# How side-chain swaps shaped a nanobody against an OmpR/PhoB-type domain

Target, an OmpR/PhoB-type domain-containing protein from Bacillales: MSALLRRRTPKSTIEVDGLLWDEDRFELTYGKHFIKLTPKEFLMVGHLMKNTNKVFTREQLIQLIWGFDSETEGRTIDSHVRNVREKIRQSGFPINDHFITVWGMGYKWIHEME

Starting nanobody: QVQLQESGGGLVQAGGSLRLSCTVSGRVSRRDAIGWFRQAAGKGREFVAAMTSGGDNSYHTDSVKGRFTISKDSAKNTMYLQMNSLKPEDTAVYYCAHLREVTYDIRESDVDNWGQGTQVTVSS

Backbone model:
């Protein structure tokens, strides 16, 4: 019986409006543009894209991506967000429609239908 | 190009109220923010409050929270700052500001377009 069951390999990629996050290749691309992120920036983008419409506090993002370094401040995560947005924006992807700041809470990713 | 025109400044006694207006012209995305900074004499411009152009999120700095309210009239492309319970330390030139990209930690350097400013003076 078990020989007839096949497990599906989990998707290693996420695509939103041409923005492709590929976990296996550690690559973020928009069309033909390769977007160079640091390893932590890449993981942050992937985590957000996997959990659309969920607001992550700045503290949660620090803990999830950079670990439990208690000396990391919320201002540090905001600097990373600025860098990531700029790098993705340079590819032509409309990052401001997807990577959303939620004042009083943190950040989220949305799949904008508009 | 985005242009911002403030109005509503003036002289008011402590405890009083003023309503500032910022009329926005030019192309502004729903995700952009329109907001207010202020500059007291001899100081830098500091963030006061902002709202997304679409009106779905707003934020106020701690020193004005509960006293100032930002709102918008989408039909008139106008953003308002209602300032209640004014204190002498609220005295400043108030600038309307436009930001194409919004981060949680809003800084003067994040502003893409400024208005000309309107003086608010709160006398004791």
């Amino acid at each position: 019986m078990s020989a007839l069951l096949r497990r599906r390999t989990p998707k290693s990629t996420i695509e939103v409006d041409g923005l492709l996050w590929d976990e296996d290749r550690f690559e973020l691309t928009y069309g033909k543009h390769f977007i160079k992120l640091t390893p932590k920036e890449f993981l942050m983008v992937g985590h957000l894209m996997k959990n659309t419409n969920k607001v992550f506090t700045r503290e949660q993002l620090i803990q999830l991506i950079w670990g439990f370094d208690s000396e990391t401040e919320g201002r540090t995560i905001d600097s990373h967000v600025r860098n990531v947005r700029e790098k993705i924006r340079q590819s032509g992807f409309p990052i401001n429609d997807h990577f959303i700041t939620v004042w009083g809470m943190g950040y989220k990713w949305i799949h904008e239908m508009e | 190009q985005v242009q911002l025109q403030e109005s509503g400044g003036g002289l008011v006694q402590a405890g009083g109220s003023l309503r500032l207006s910022c009329t926005v012209s030019g192309r502004v995305s729903r995700r952009d923010a329109i907001g207010w900074f202020r500059q007291a004499a001899g100081k830098g411009r500091e963030f006061v409050a902002a709202m997304t152009s679409g009106g779905d999120n707003s934020y106020h700095t701690d020193s004005v929270k509960g006293r100032f309210t930002i709102s918008k009239d989408s039909a008139k492309n106008t953003m308002y700052l209602q300032m209640n319970s004014l204190k002498p330390e609220d005295t400043a030139v108030y600038y309307c500001a436009h930001l194409r990209e919004v981060t949680y930690d809003i800084r003067e350097s994040d502003v893409d377009n400024w208005g000309q400013g309107t003086q608010v003076t709160v006398s004791s």

The site had a helical side, carrying target R58, D78, R82, R85 and R89, next to a strand and loop running from target I100 to Y107. The binder's CDR3 spanned both. Target W103 was surrounded by binder A33, A50, N57, Y59, V102, Y104 and I106, while binder R31 in CDR1 rested on target I100.

Numbering is sequential along each chain and follows no antibody scheme. All structures and binding effects here were computed, and would need confirming by experiment.

## CDR3 between the helices and the W103 loop

The first design put E101->D/T103->Y into the binder, and was predicted to be a poorer binder than the start. The shorter D101 kept the salt bridge to target R89 but no longer lay against R85. Binder Y103 spread over target V81, R82 and R85, giving up the hydrogen bond that threonine had made to R82, and binder Y104 lost touch with target W103. Those losses may have outweighed the new packing, though neither swap was tested alone.

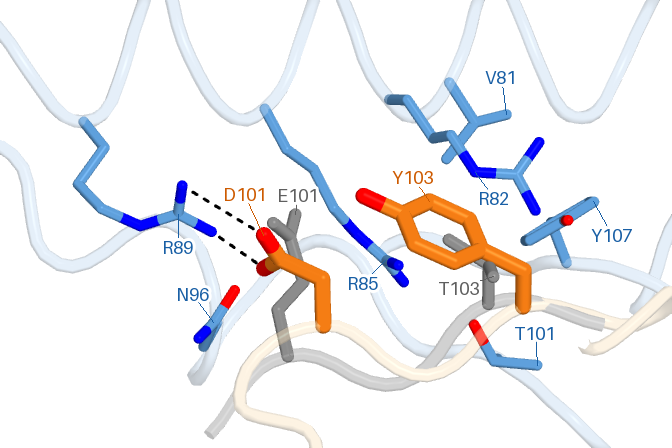
T103->Y/E101->D near target V81, R82, R85 and R89, with old side chains in gray, new ones in orange and target residues in blue. The close-ups each come from a single predicted structure, whose polar contacts are dashed; only those that persist from model to model count as bonds in the text.

The Y104->K variant was expected to bind far less strongly. The binder's tyrosine had sat against target R58, T101, W103, G104 and Y107, and with lysine the complex could not be placed reliably. Trading a broad ring for a positive charge beside target R58 was a plausible cause.

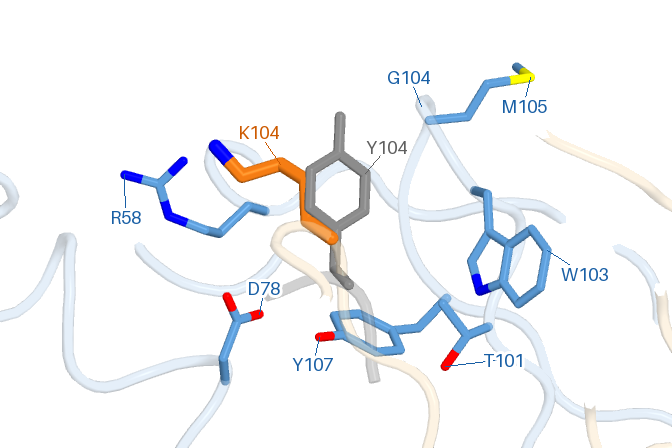
Y104->K with target R58, T101, W103 and Y107.

Predicted affinity following E101->D/R107->L turned out about unchanged. Binder D101 again held target R89 and let go of R85. Leucine at binder 107 removed a positive charge from beside target R82, but only grazed R75. Any relief of repulsion was apparently small or offset, and the start remained the best design so far.

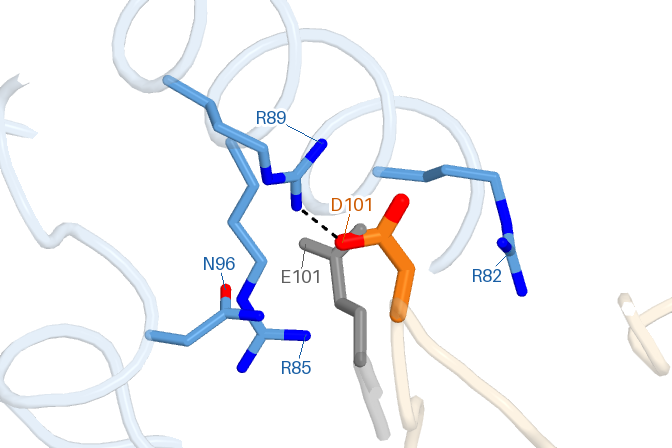
E101->D beside target R85, R89 and N96.

Applied to this binder, R31->L/Y104->D was predicted to be highly detrimental to binding. The original residues had rested on target I100 and on the surface around R58 and Y107, respectively. No dependable arrangement emerged for the variant. Losing the tyrosine was the natural suspect, but the CDR1 swap could have contributed.

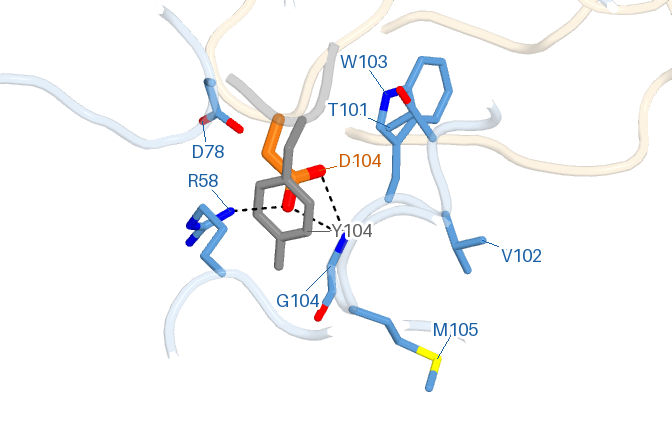
Y104->D with target R58, D78, W103 and G104.

With M51->V/Y104->E, the binder was predicted to be on par with the start. Binder 51, in CDR2, only brushed target W103 as either residue. Binder E104 still lay against target R58, W103 and Y107 and hydrogen-bonded to the backbone of G104, M105 and G106, while binder D105 gained a salt bridge to target R82. Glutamate may have been long enough to replace the ring's contribution with polar bonds to the loop. Neither swap was kept.

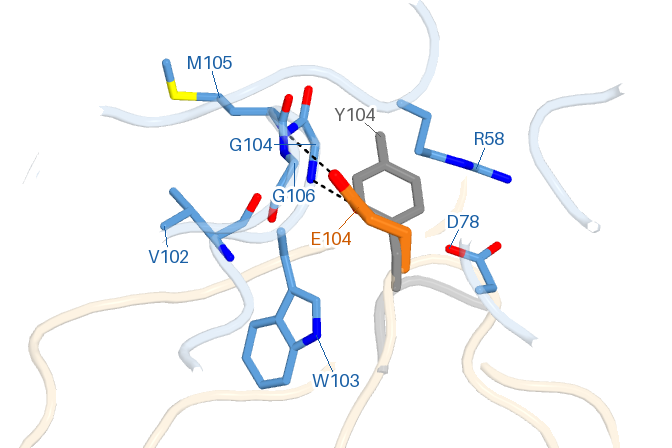
Y104->E beside target R58 and the stretch from V102 to G106.

## CDR1 and the edge around target N96 and D97

The R31->H/V102->P variant was predicted to bind more strongly, and it became the best design so far. Binder H31 touched target D97 as well as I100, and nearby binder S29 gained a hydrogen bond to D97. Binder P102 kept valine's backbone bonds to target R85 and T101 and its contact with W103, although binder R100 lost its backbone bond to target N96. Proline restricts the backbone and may have steadied CDR3 in its bound shape, but the gain could equally have come from CDR1. Both swaps were carried forward.

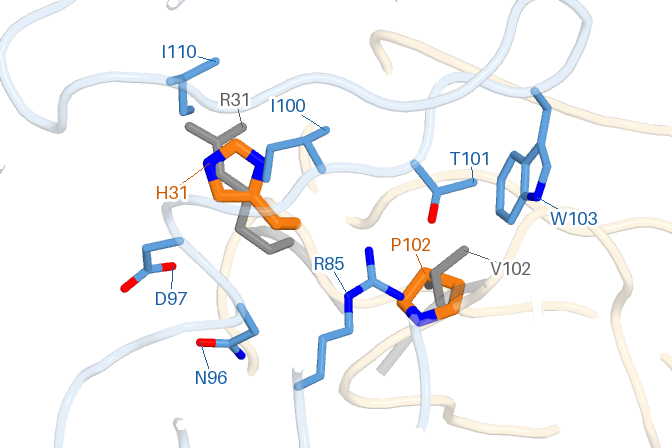
R31->H/V102->P with target R85, D97, I100, T101 and W103.

Computed affinity following S29->I turned out lower. The binder's serine had hydrogen-bonded to target D97, whereas isoleucine merely skimmed N96 and D97. This suggested that the hydroxyl was useful, and that a greasy side chain had little to offer such a polar edge.

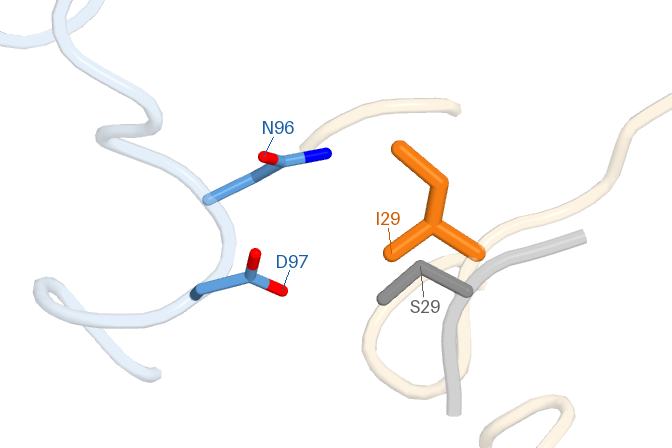
S29->I next to target N96 and D97.

In CDR3, E101->Y was predicted to be neutral for binding and was not kept. Glutamate's salt bridge to target R89 disappeared, while the ring lay across target R85, R89, I95 and N96. Broader packing seemed to make up for the lost charge pair.

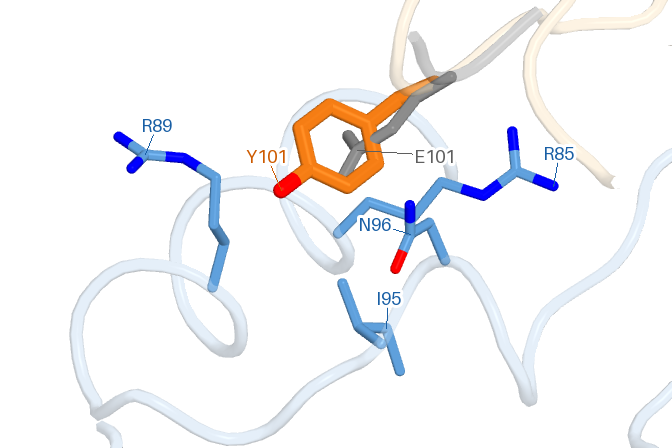
E101->Y among target R85, R89, I95 and N96.

## CDR3 along target R58, D78 and R82

R107->K/D110->Y was expected to leave the binder about level with the best design so far. Binder R107 had pressed against target R82 despite their shared charge, and lysine made no lasting contact. Binder 110 exchanged its salt bridge to target R82 for a ring that lay on that arginine and hydrogen-bonded to it. The effects may have balanced out, and both original residues stayed.

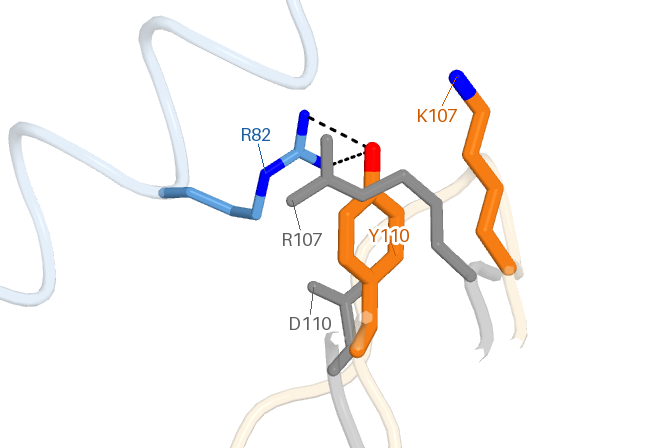
D110->Y/R107->K around target R82.

The P102->G/Y104->D variant was predicted to bind much more weakly. It removed both the proline resting on target W103 and the tyrosine covering the loop beside it, and no trustworthy complex resulted. Glycine could have loosened CDR3 while aspartate left too much surface uncovered, but there were no contacts to check that against.

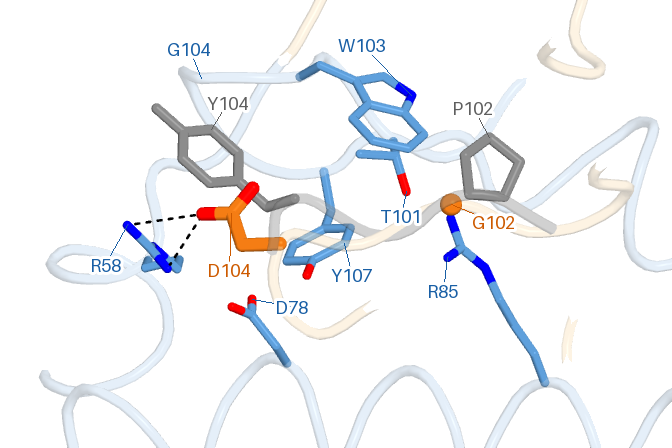
Y104->D/P102->G with target R58, R85, W103 and Y107.

Modelled affinity following D105->E turned out higher, and this swap joined the best design so far. The binder's aspartate had formed a salt bridge with target R82. Glutamate, one methylene longer, instead lay against target R58 and paired with its charge. It kept the backbone bond to target D78 and stayed near that residue's negative charge, so escape from repulsion was an unlikely explanation. Binder R100 also regained its backbone bond to target N96, and binder T103 came against D78. The extra reach may have let the whole loop settle better.

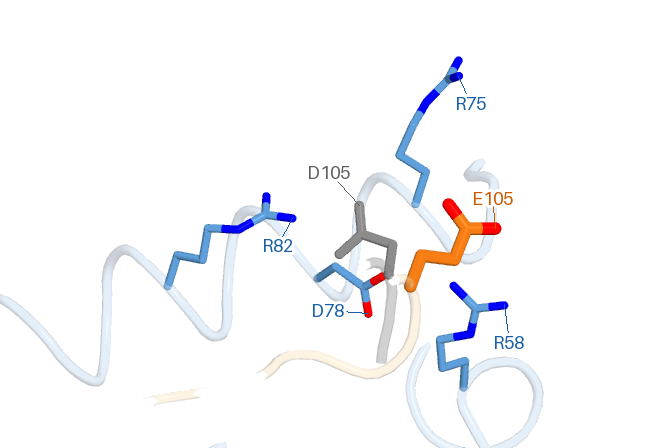
D105->E among target R58, R75, D78 and R82.

Applied to this new binder, P102->L was predicted to be strongly detrimental. Leucine kept the backbone bonds to target R85 and T101 and the contact with W103, so its own contacts did not explain the drop. Elsewhere, binder D32 and E101 lost their hold on target N96, and binder T103 came away from D78. A bulkier, less constrained residue may have shifted its neighbours.

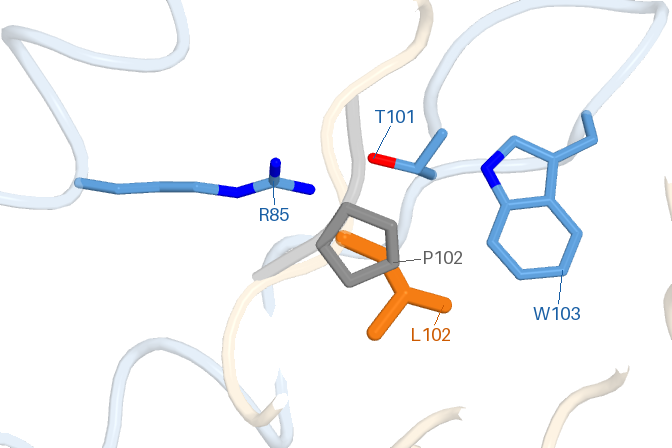
P102->L with target R85, T101 and W103.

T103->F was predicted to make a far poorer binder than the best design so far. Phenylalanine still leaned on target R82 and kept the backbone bond to W103, but lost threonine's hydrogen bond to R82 and its contact with D78. The bonds from binder E105 to target D78 and from binder D32 to target N96 went too. As with the earlier tyrosine, a large ring seemed a poor substitute for a small hydroxyl-bearing residue against this helix.

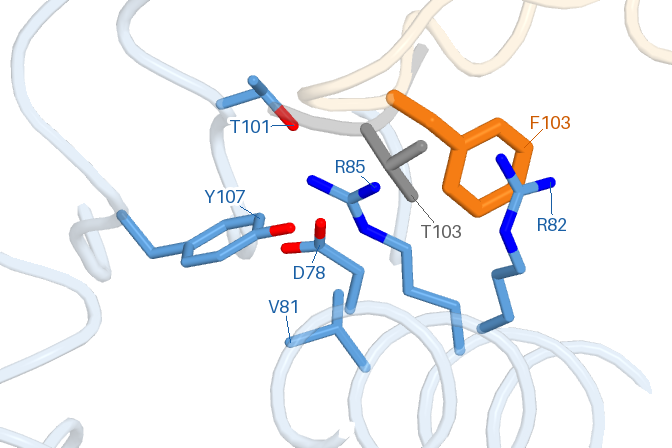
T103->F facing target D78, V81, R82 and R85.

The Y104->D/D110->Q variant was expected to bind far less strongly. Binder D104 formed a salt bridge with target R58 and a hydrogen bond to the G104 backbone, but no longer covered the stretch from W103 to G106. Binder Q110 lost the salt bridge to target R82 and found no steady replacement. Aspartate at 104 had now appeared in three designs with large predicted losses, always alongside another swap. It may simply have been too short to cover what glutamate could.

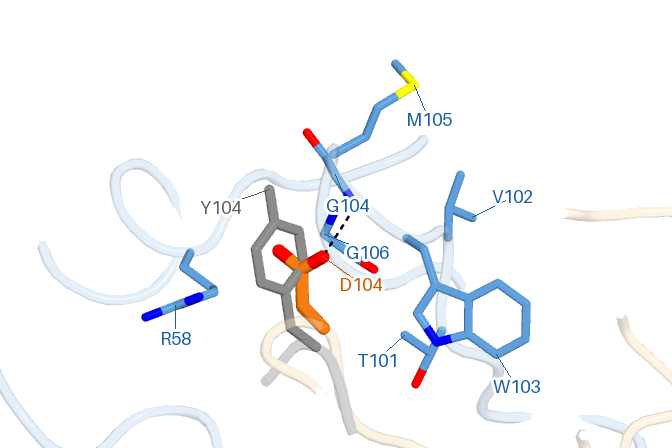
Y104->D near target R58, W103, G104 and G106.

## Around target W103 and its flanks

Predicted affinity following N57->R/R100->L turned out much lower. In CDR2, arginine still touched target W103, but its hydrogen bond went to the backbone of T101, where asparagine's had gone to that of W103. Binder L100 shed the charge near target R89 along with the backbone bond to N96. Binder E101 gained a bond to N96, yet CDR1 lost contacts with both N96 and D97 on the target. Either swap could have been responsible.

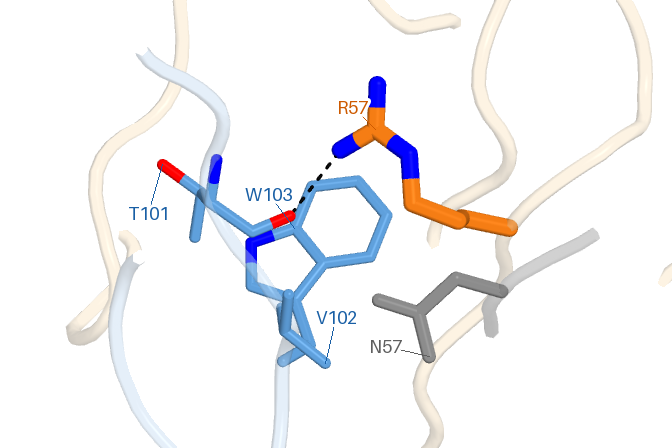
N57->R beside target T101, V102 and W103.

E101->A/Y104->L was predicted to be beneficial for binding, and both swaps were carried forward. Binder A101 gave up the salt bridge to target R89 and made a backbone hydrogen bond to R85. Binder L104 fitted against target R58, T101, W103, G106 and Y107, keeping the backbone bond to Y107. Neither the acid at 101 nor the ring at 104 therefore appeared essential. Leucine may have suited the nonpolar parts of that surface well, but several contacts were also lost, and the gain could not be assigned to one swap.

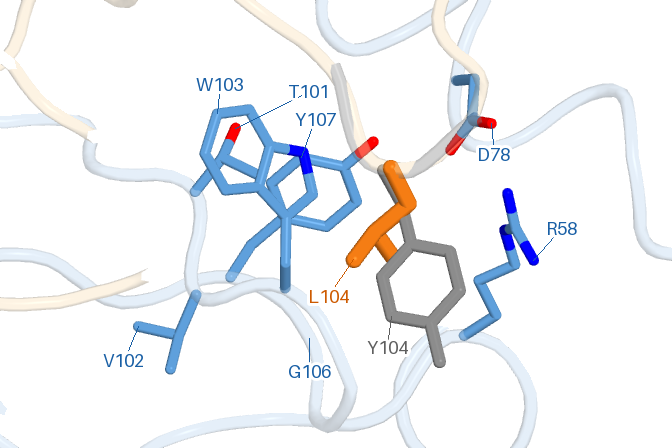
Y104->L among target R58, T101, W103, G106 and Y107.

With A33->K in CDR1, the binder was predicted to be far poorer than the best design so far. Alanine had sat directly against target W103, and the variant had no convincing bound position. There was presumably no room for a long, charged side chain beside the indole ring.

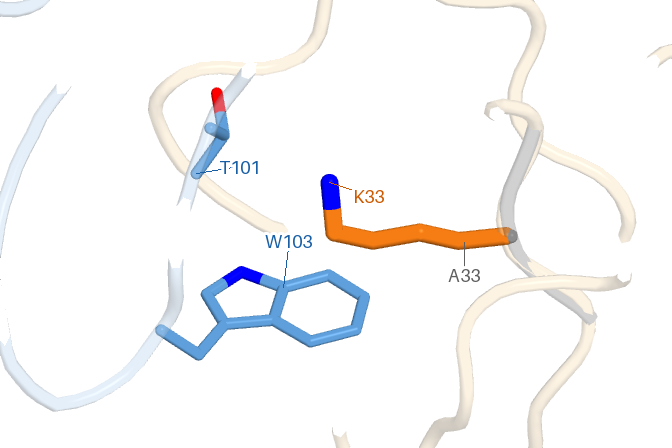
A33->K laid onto the earlier design's pose, with target T101 and W103.

## The CDR1 rim and the helical face

The V28->I variant was expected to bind about as strongly, and was not kept. Neither side chain at this CDR1 position made lasting contact with the target, which fitted the lack of an effect.

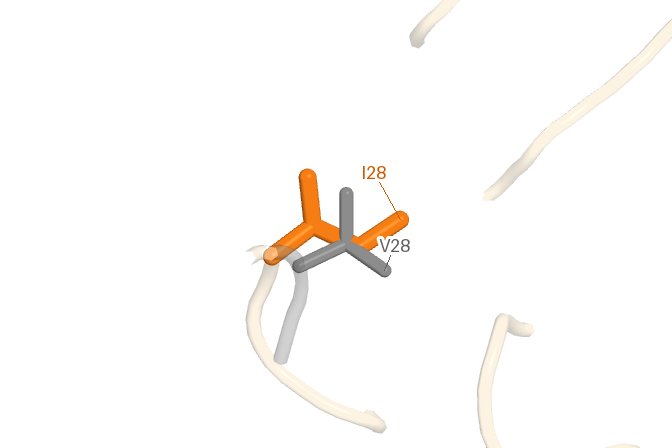
V28->I, with no target residue close enough to be drawn.

Computed affinity following S29->T/T103->Q turned out lower. Binder T29 retained a hydroxyl but hardly reached target D97, and the hydrogen bond was lost. Binder Q103 bonded to target R85 and the D78 backbone, while giving up threonine's bond to R82 and its packing against D78 and V81. Staying polar was apparently not enough, though the two effects could not be separated.

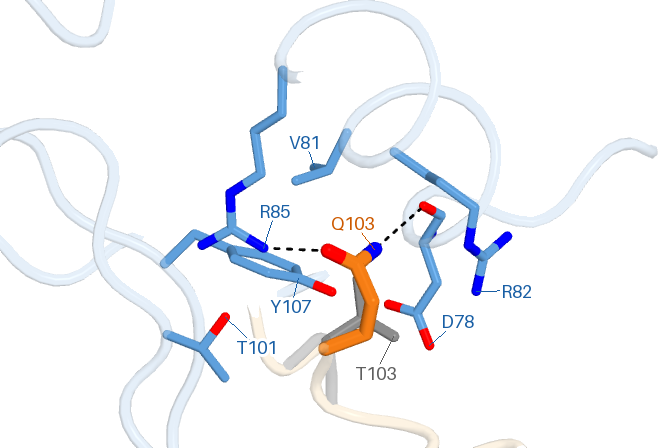
T103->Q with target D78, V81, R82 and R85.

## The whole interface

The best design overall carried R31->H/E101->A/V102->P/Y104->L/D105->E. It was predicted to bind far better than the start, with a confidently modelled interface.

Its sequence: QVQLQESGGGLVQAGGSLRLSCTVSGRVSRHDAIGWFRQAAGKGREFVAAMTSGGDNSYHTDSVKGRFTISKDSAKNTMYLQMNSLKPEDTAVYYCAHLRAPTLEIRESDVDNWGQGTQVTVSS

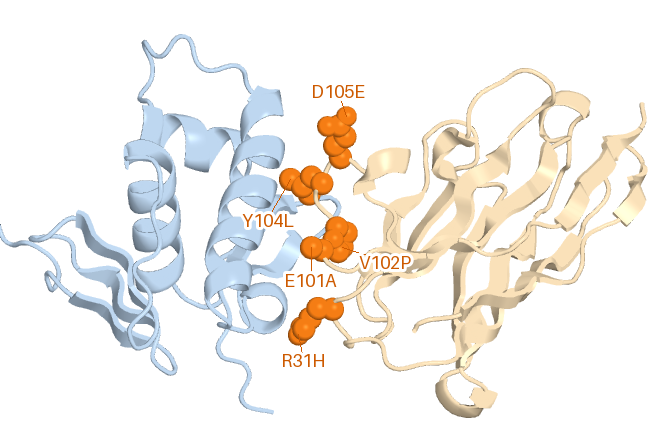
The whole final complex, with the target in pale blue, the binder in pale orange and side chains that differ from the start as orange spheres.

The predictions favored a binder that enclosed target W103 with A33, A50, N57, Y59, P102 and I106, while the CDR3 backbone hydrogen-bonded to target D78, R85, T101, W103 and Y107. Within CDR3, they favored a compact residue at 102, with proline in the best design, and threonine at 103 to bond with target R82. Binder 104 appeared to need enough length to cover the surface between target R58 and Y107: leucine featured in the best design, and tyrosine and glutamate were workable. Glutamate was preferred over aspartate at binder 105, although its salt bridge to target R58 did not persist in the final model. In CDR1, the favored pair was S29 bonding to target D97 and H31 resting on I100.

Binder 28, 51, 101 and 107 looked more forgiving, and tyrosine was tolerated at 110 in a design where it still engaged target R82. The predictions argued against lysine at binder 33 or 104, leucine at 102, an aromatic ring at 103 and isoleucine at 29. Aspartate at 104 and the N57->R/R100->L pair also looked worth avoiding, though that evidence came only from combined swaps.